Scientist: The target is ferredoxin from Methanocaldococcus: MSEDLPIIGKDALGRVIKDWSKKPWWGIDRKKIEWYPKINYDKCIGCGLCFITCANRVVFDWDKEKKKPVVARPYNCVVACTTCKKLCPVDALEFPDKEYMQKIIKENKLLAKAKEILKNHNLI

The starting minibinder is: GKEEIKKIVKIIVEIYKKDKDEDKVFFLFLQIYDELKKKGQIELAKEFIRELAKNFDNDIVRMFVSNFIADFPDVMSELKDKFLKVILNQ

Predicted structure:
């Protein structure tokens, strides 16, 4: 349901920036879910792959002076996505662990929500 | 089995057609994909990627790129034109 999200700018590559923090995730306020990359700048080599690859959500900005990415819009990140981490040649991007996601699933009854979807499609 | 994979992908397609919620699609796919890998069902995990690539446009496939590039280079080679467009992203 992204069609009504506010546009908050364009980035250095001309990509439209929407405020994805306004879209609930499974009905949960996105800002209550601390899923986003953190950059270990001791490892980062400034290759730009994370900045380029995150084109739909535009989580990163580019620091021209330091020639490195910045996590500018952490709540634009797709929950459970680790694309930027897997592409990083030096593994400089960190995300929450499996236990964190299991906690989110349990506390918000996502299993029950998933069962409802299956029932609505006559699969259970 | 392969038939169950096709059925699951069609369900995810129908969910997406109905509410256009890419977050739900991504999360459901990732849970199933990770479970297949965890249980050593490697050929089914590859088939899951192939079925997803057949049934979703490049924007949705872009969201999954991280799960394919390092895991299964052979599947990436099969779908290279689609993945190349996704990686270059316009």

Every structure and binding outcome here is a computed prediction, not a measurement.

What does the first trial, A70L in the binder's helix 4, do?

Colleague: It scores level with the starting design, which remains our reference, the best so far. Ala70 has no steady target contact, while leucine rests against the target's Lys86 to no apparent benefit.

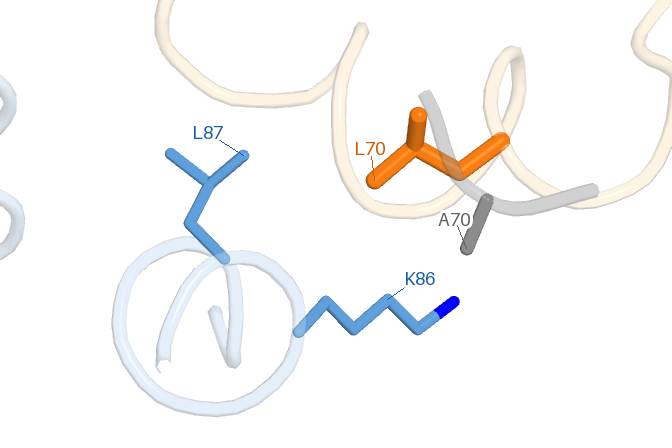
A70L beside the target's Lys86 and Leu87, with the old side chain gray, the new one orange and target residues blue. The close-ups each come from a single predicted structure, whose polar contacts are dashed; the text goes by what most predictions agree on, which may be fewer bonds.

Scientist: And S66G, in the same helix?

Colleague: It scores far above the reference and replaces it. Ser66 packs against the target's Thr82 and Thr83 and hydrogen-bonds to Thr83, whereas glycine only grazes Thr83 and Lys86. Lost contacts hardly explain a gain, but removing the side chain may let the helix settle more comfortably.

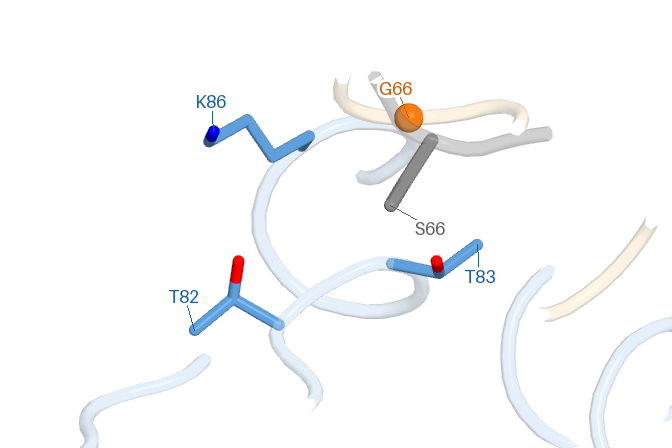
S66G with the target's Thr82, Thr83 and Lys86.

Scientist: What about D23N, in helix 2?

Colleague: That substitution is predicted to weaken binding greatly. Asp23 forms salt bridges with the target's Lys23 and Arg57 and lies against its Trp25. With asparagine, the binder cannot be placed reliably. The two side chains are similar in shape, so the negative charge is probably what matters.

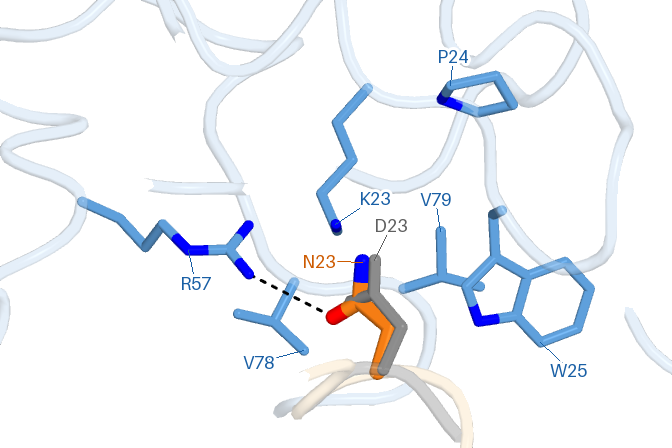
D23N near the target's Lys23, Trp25 and Arg57.

Scientist: How does its neighbor fare with E22N?

Colleague: It underperforms in silico. Glu22 lies against the target's Trp20, hydrogen-bonds to Asn56 and forms a salt bridge with Arg57. The shorter, neutral asparagine has just a hydrogen bond to Arg57, and new packing elsewhere apparently cannot compensate.

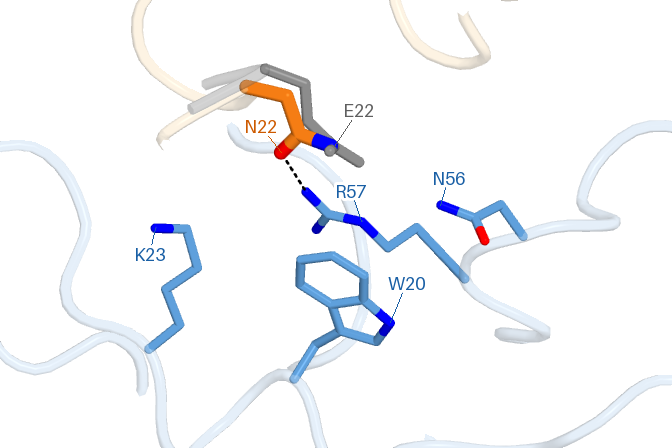
E22N with the target's Trp20, Asn56 and Arg57.

Scientist: And D21S, in the loop before helix 2?

Colleague: This variant is expected to be a much weaker binder. Asp21 pairs with the target's Lys23, while serine finds no lasting partner. The binder's Asp23 also loses its bridge to that lysine, suggesting that Asp21 helps organize the whole charged cluster.

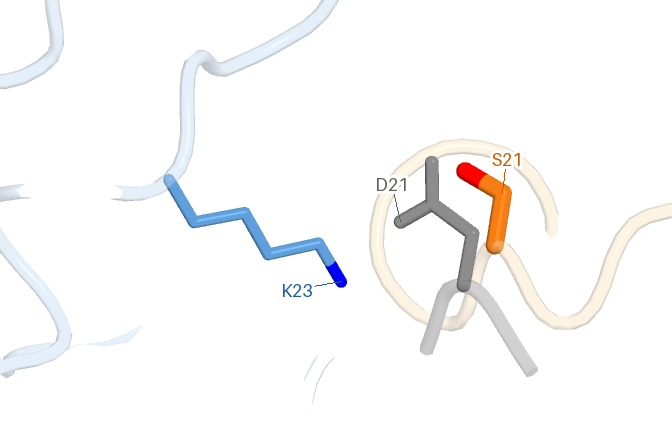
D21S with the target's Lys23.

Scientist: What happens with D23M?

Colleague: It scores far below the reference. Methionine could in principle pack against the target's Trp25, but it cannot replace aspartate's salt bridges, and no dependable pose emerges.

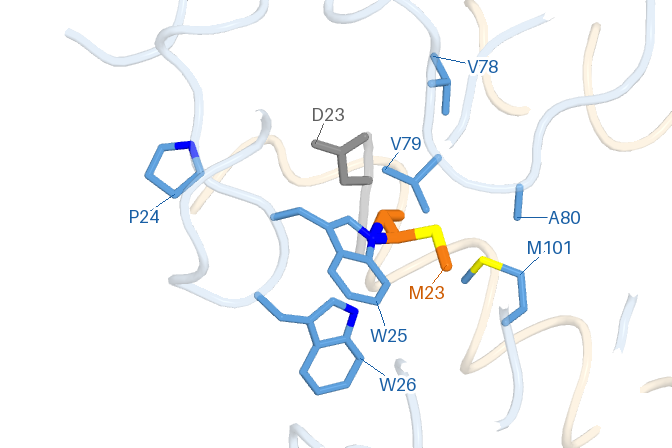
D23M near the target's Trp25, Trp26 and Val78.

Scientist: And an aromatic ring there, D23W?

Colleague: It too underperforms badly in silico, with the binder's placement again uncertain. Amide, flexible hydrophobic and aromatic side chains all remove the charge facing the target's Lys23 and Arg57, the likely common cause. Asp23 stays.

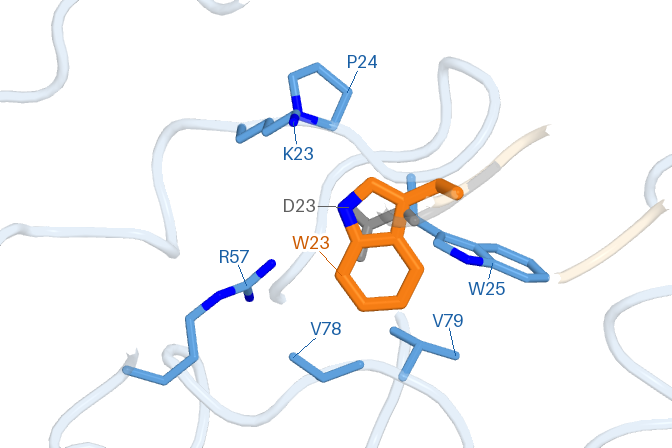
D23W near the target's Lys23, Trp25 and Arg57.

Scientist: What does I60E do in helix 4?

Colleague: It is predicted to strengthen binding, and joins S66G in the reference. Neither isoleucine nor glutamate touches the target steadily, so the effect seems indirect. Packing does appear elsewhere: the binder's Phe27, Leu30 and Ala70 meet the target's Trp25, Ala80 and Leu87, respectively.

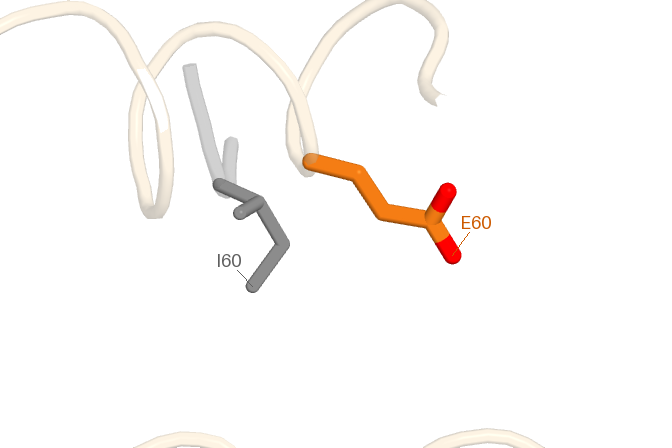
I60E, with no target residue close enough to draw.

Scientist: How about F83R, in helix 5?

Colleague: The variant scores well below the reference, although neither side chain has a steady target contact. The binder's Arg62 loses the target's Ala55, and its Asn67 loses a backbone hydrogen bond with the target's Thr83. Perhaps the phenylalanine supports the binder's fold in a way a charged residue cannot.

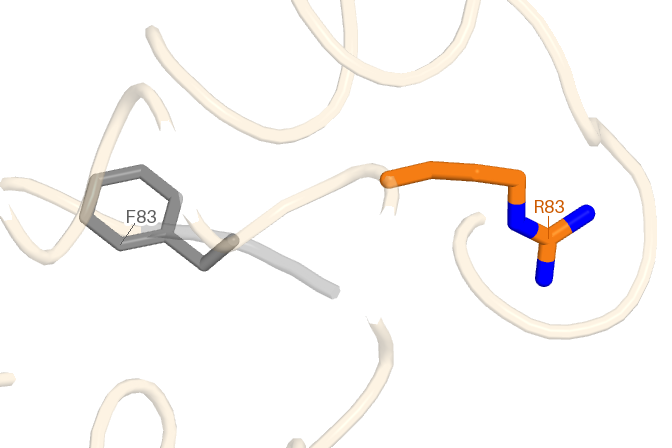
F83R, with the old binder laid onto the new pose and no target residue close enough to draw.

Scientist: And I15V, in helix 1?

Colleague: That is expected to be a weaker binder. Ile15 packs against the target's His121, and the smaller valine touches both His121 and Ile117. The contacts do not account for the decline, so we simply keep isoleucine.

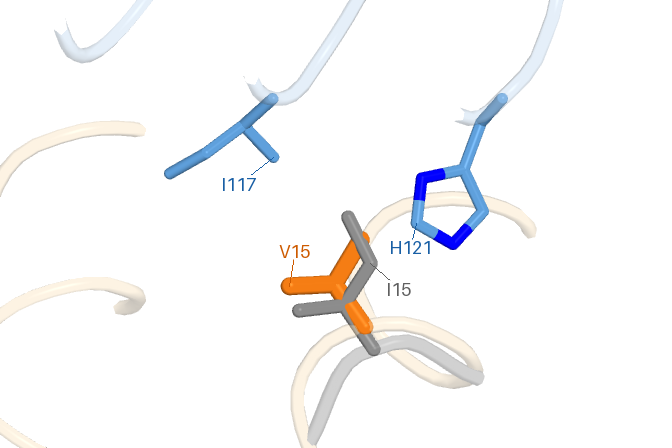
I15V with the target's Ile117 and His121.

Scientist: What about I12Y, a turn earlier?

Colleague: It outperforms the reference in silico and is carried forward. Ile12 has no stable contact, but tyrosine reaches the target's Leu118. Its longer, aromatic side chain plausibly covers exposed hydrophobic surface on that helix. The binder's Arg62 also gains packing against the target's Asn56.

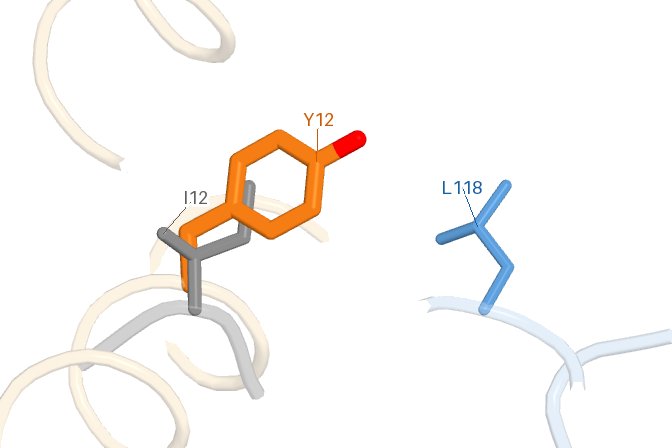
I12Y with the target's Leu118.

Scientist: How does F64N, in helix 4, compare?

Colleague: It is predicted to weaken binding sharply. Phe64 makes no steady target contact, and asparagine merely brushes the target's Val78. Despite some new contacts, the binder's Phe27 and Leu30 lose the target's Ala80, and its Leu28 loses Trp26. The phenylalanine may brace helix 2 from within, a job ill suited to a small polar residue.

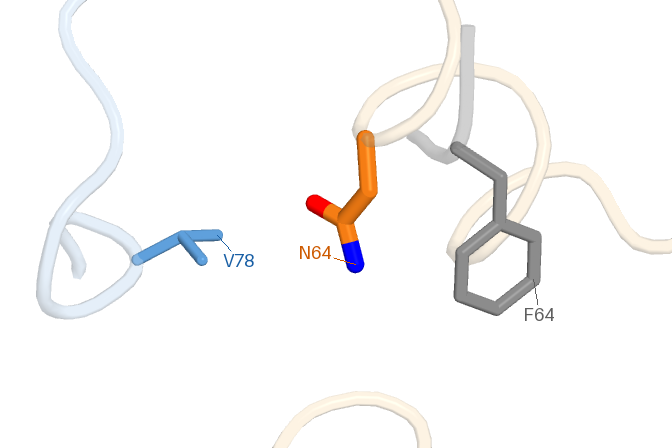
F64N with the target's Val78.

Scientist: And I87A, in helix 5?

Colleague: It scores below the reference. Ile87 only skims the target's Thr53, and alanine loses even that. The binder's Asp59 and Arg62 also lose contacts around the target's Ala55 and Asn56, so isoleucine's bulk may help hold that region in place.

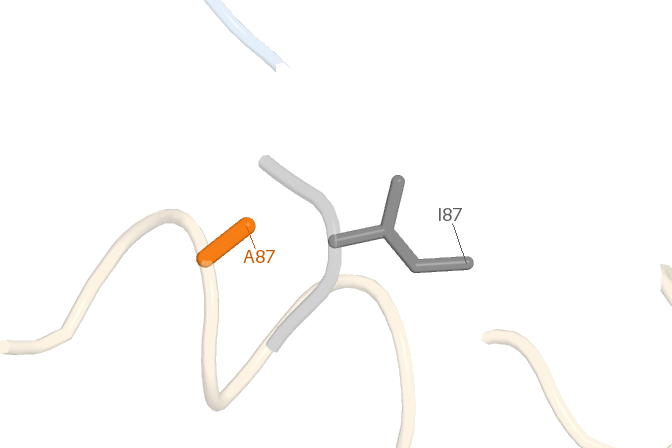
I87A, with the old binder laid onto the new pose and no target residue close enough to draw.

Scientist: What comes of E22P?

Colleague: A far weaker binder is expected. Glutamate's packing on the target's Trp20 and its salt bridge to Arg57 give way to a glancing contact with Arg57, and helix 4 loses contacts too. Like asparagine, proline lacks the charge and reach, and its rigid backbone may add to the cost.

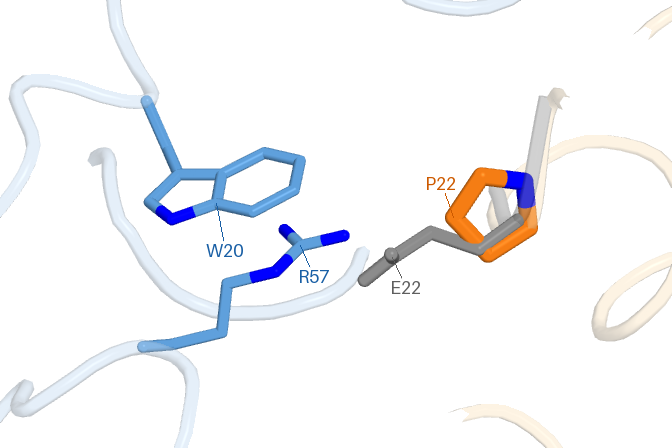
E22P with the target's Trp20 and Arg57.

Scientist: And D71Q, in helix 4?

Colleague: It underperforms by a wide margin in silico. Asp71 packs against the target's Lys86 and forms a salt bridge with it. Glutamine instead touches Cys81 and Thr82 and hydrogen-bonds to Thr82 and Thr83. The pose shifts, trading contacts along the binder's helices 1 and 2, which suggests the salt bridge helps fix its orientation.

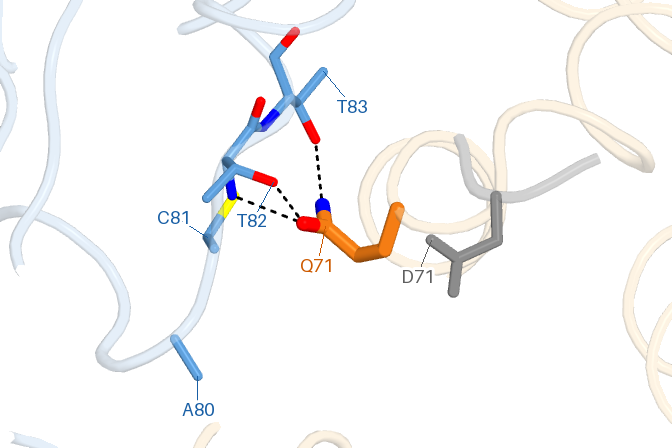
D71Q near the target's Cys81, Thr82 and Thr83, with the old binder laid onto the new pose.

Scientist: What does D21E do?

Colleague: It scores far below the reference. Glutamate keeps aspartate's salt bridge to the target's Lys23, but packing changes elsewhere: the binder's Ile15, Phe27 and Ala70 lose the target's Ile117, Leu110 and Leu87, respectively. Taken with the serine result, this suggests the loop needs both aspartate's charge and its short length.

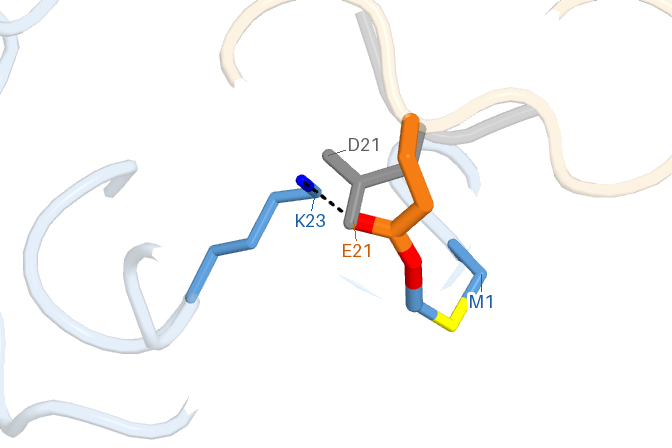
D21E with the target's Met1 and Lys23.

Scientist: Which design is best overall?

Colleague: The one carrying S66G, I60E and I12Y. It scores far above the starting design and has a confidently predicted interface. Its sequence is: GKEEIKKIVKIYVEIYKKDKDEDKVFFLFLQIYDELKKKGQIELAKEFIRELAKNFDNDEVRMFVGNFIADFPDVMSELKDKFLKVILNQ

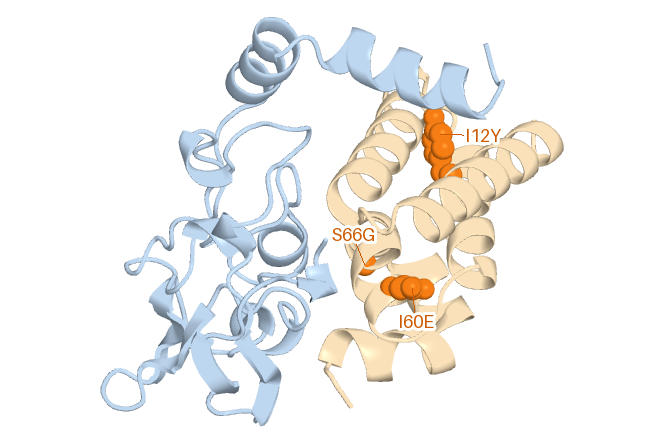
The final complex, with the target pale blue, the binder pale orange and side chains that differ from the start as orange spheres.

Scientist: So what does this target want from a binder?

Colleague: The predictions favor acidic side chains facing its basic ones: the binder's Asp21, Glu22 and Asp23 against the target's Lys23 and Arg57, and the binder's Asp71 against Lys86.

Beside these, the binder's Phe26, Phe27, Leu28 and Leu30 cover a hydrophobic patch including the target's Trp25, Trp26, Val78 and Ala80, while its Arg62 and Asn67 hydrogen-bond to the target's Asn56 and Thr83, respectively. No trial substitutes those positions, so their roles rest on modelled contacts alone.

On helix 1, tyrosine at 12 and isoleucine at 15 are favored against the target's Ile117, Leu118 and His121. Helix 4 does better with glycine at 66 and glutamate at 60.

The predictions argue against neutralizing the interface acids, lengthening Asp21, or swapping the binder's Phe64, Phe83 and Ile87 for small or polar residues, even though those side chains make little or no contact with the target.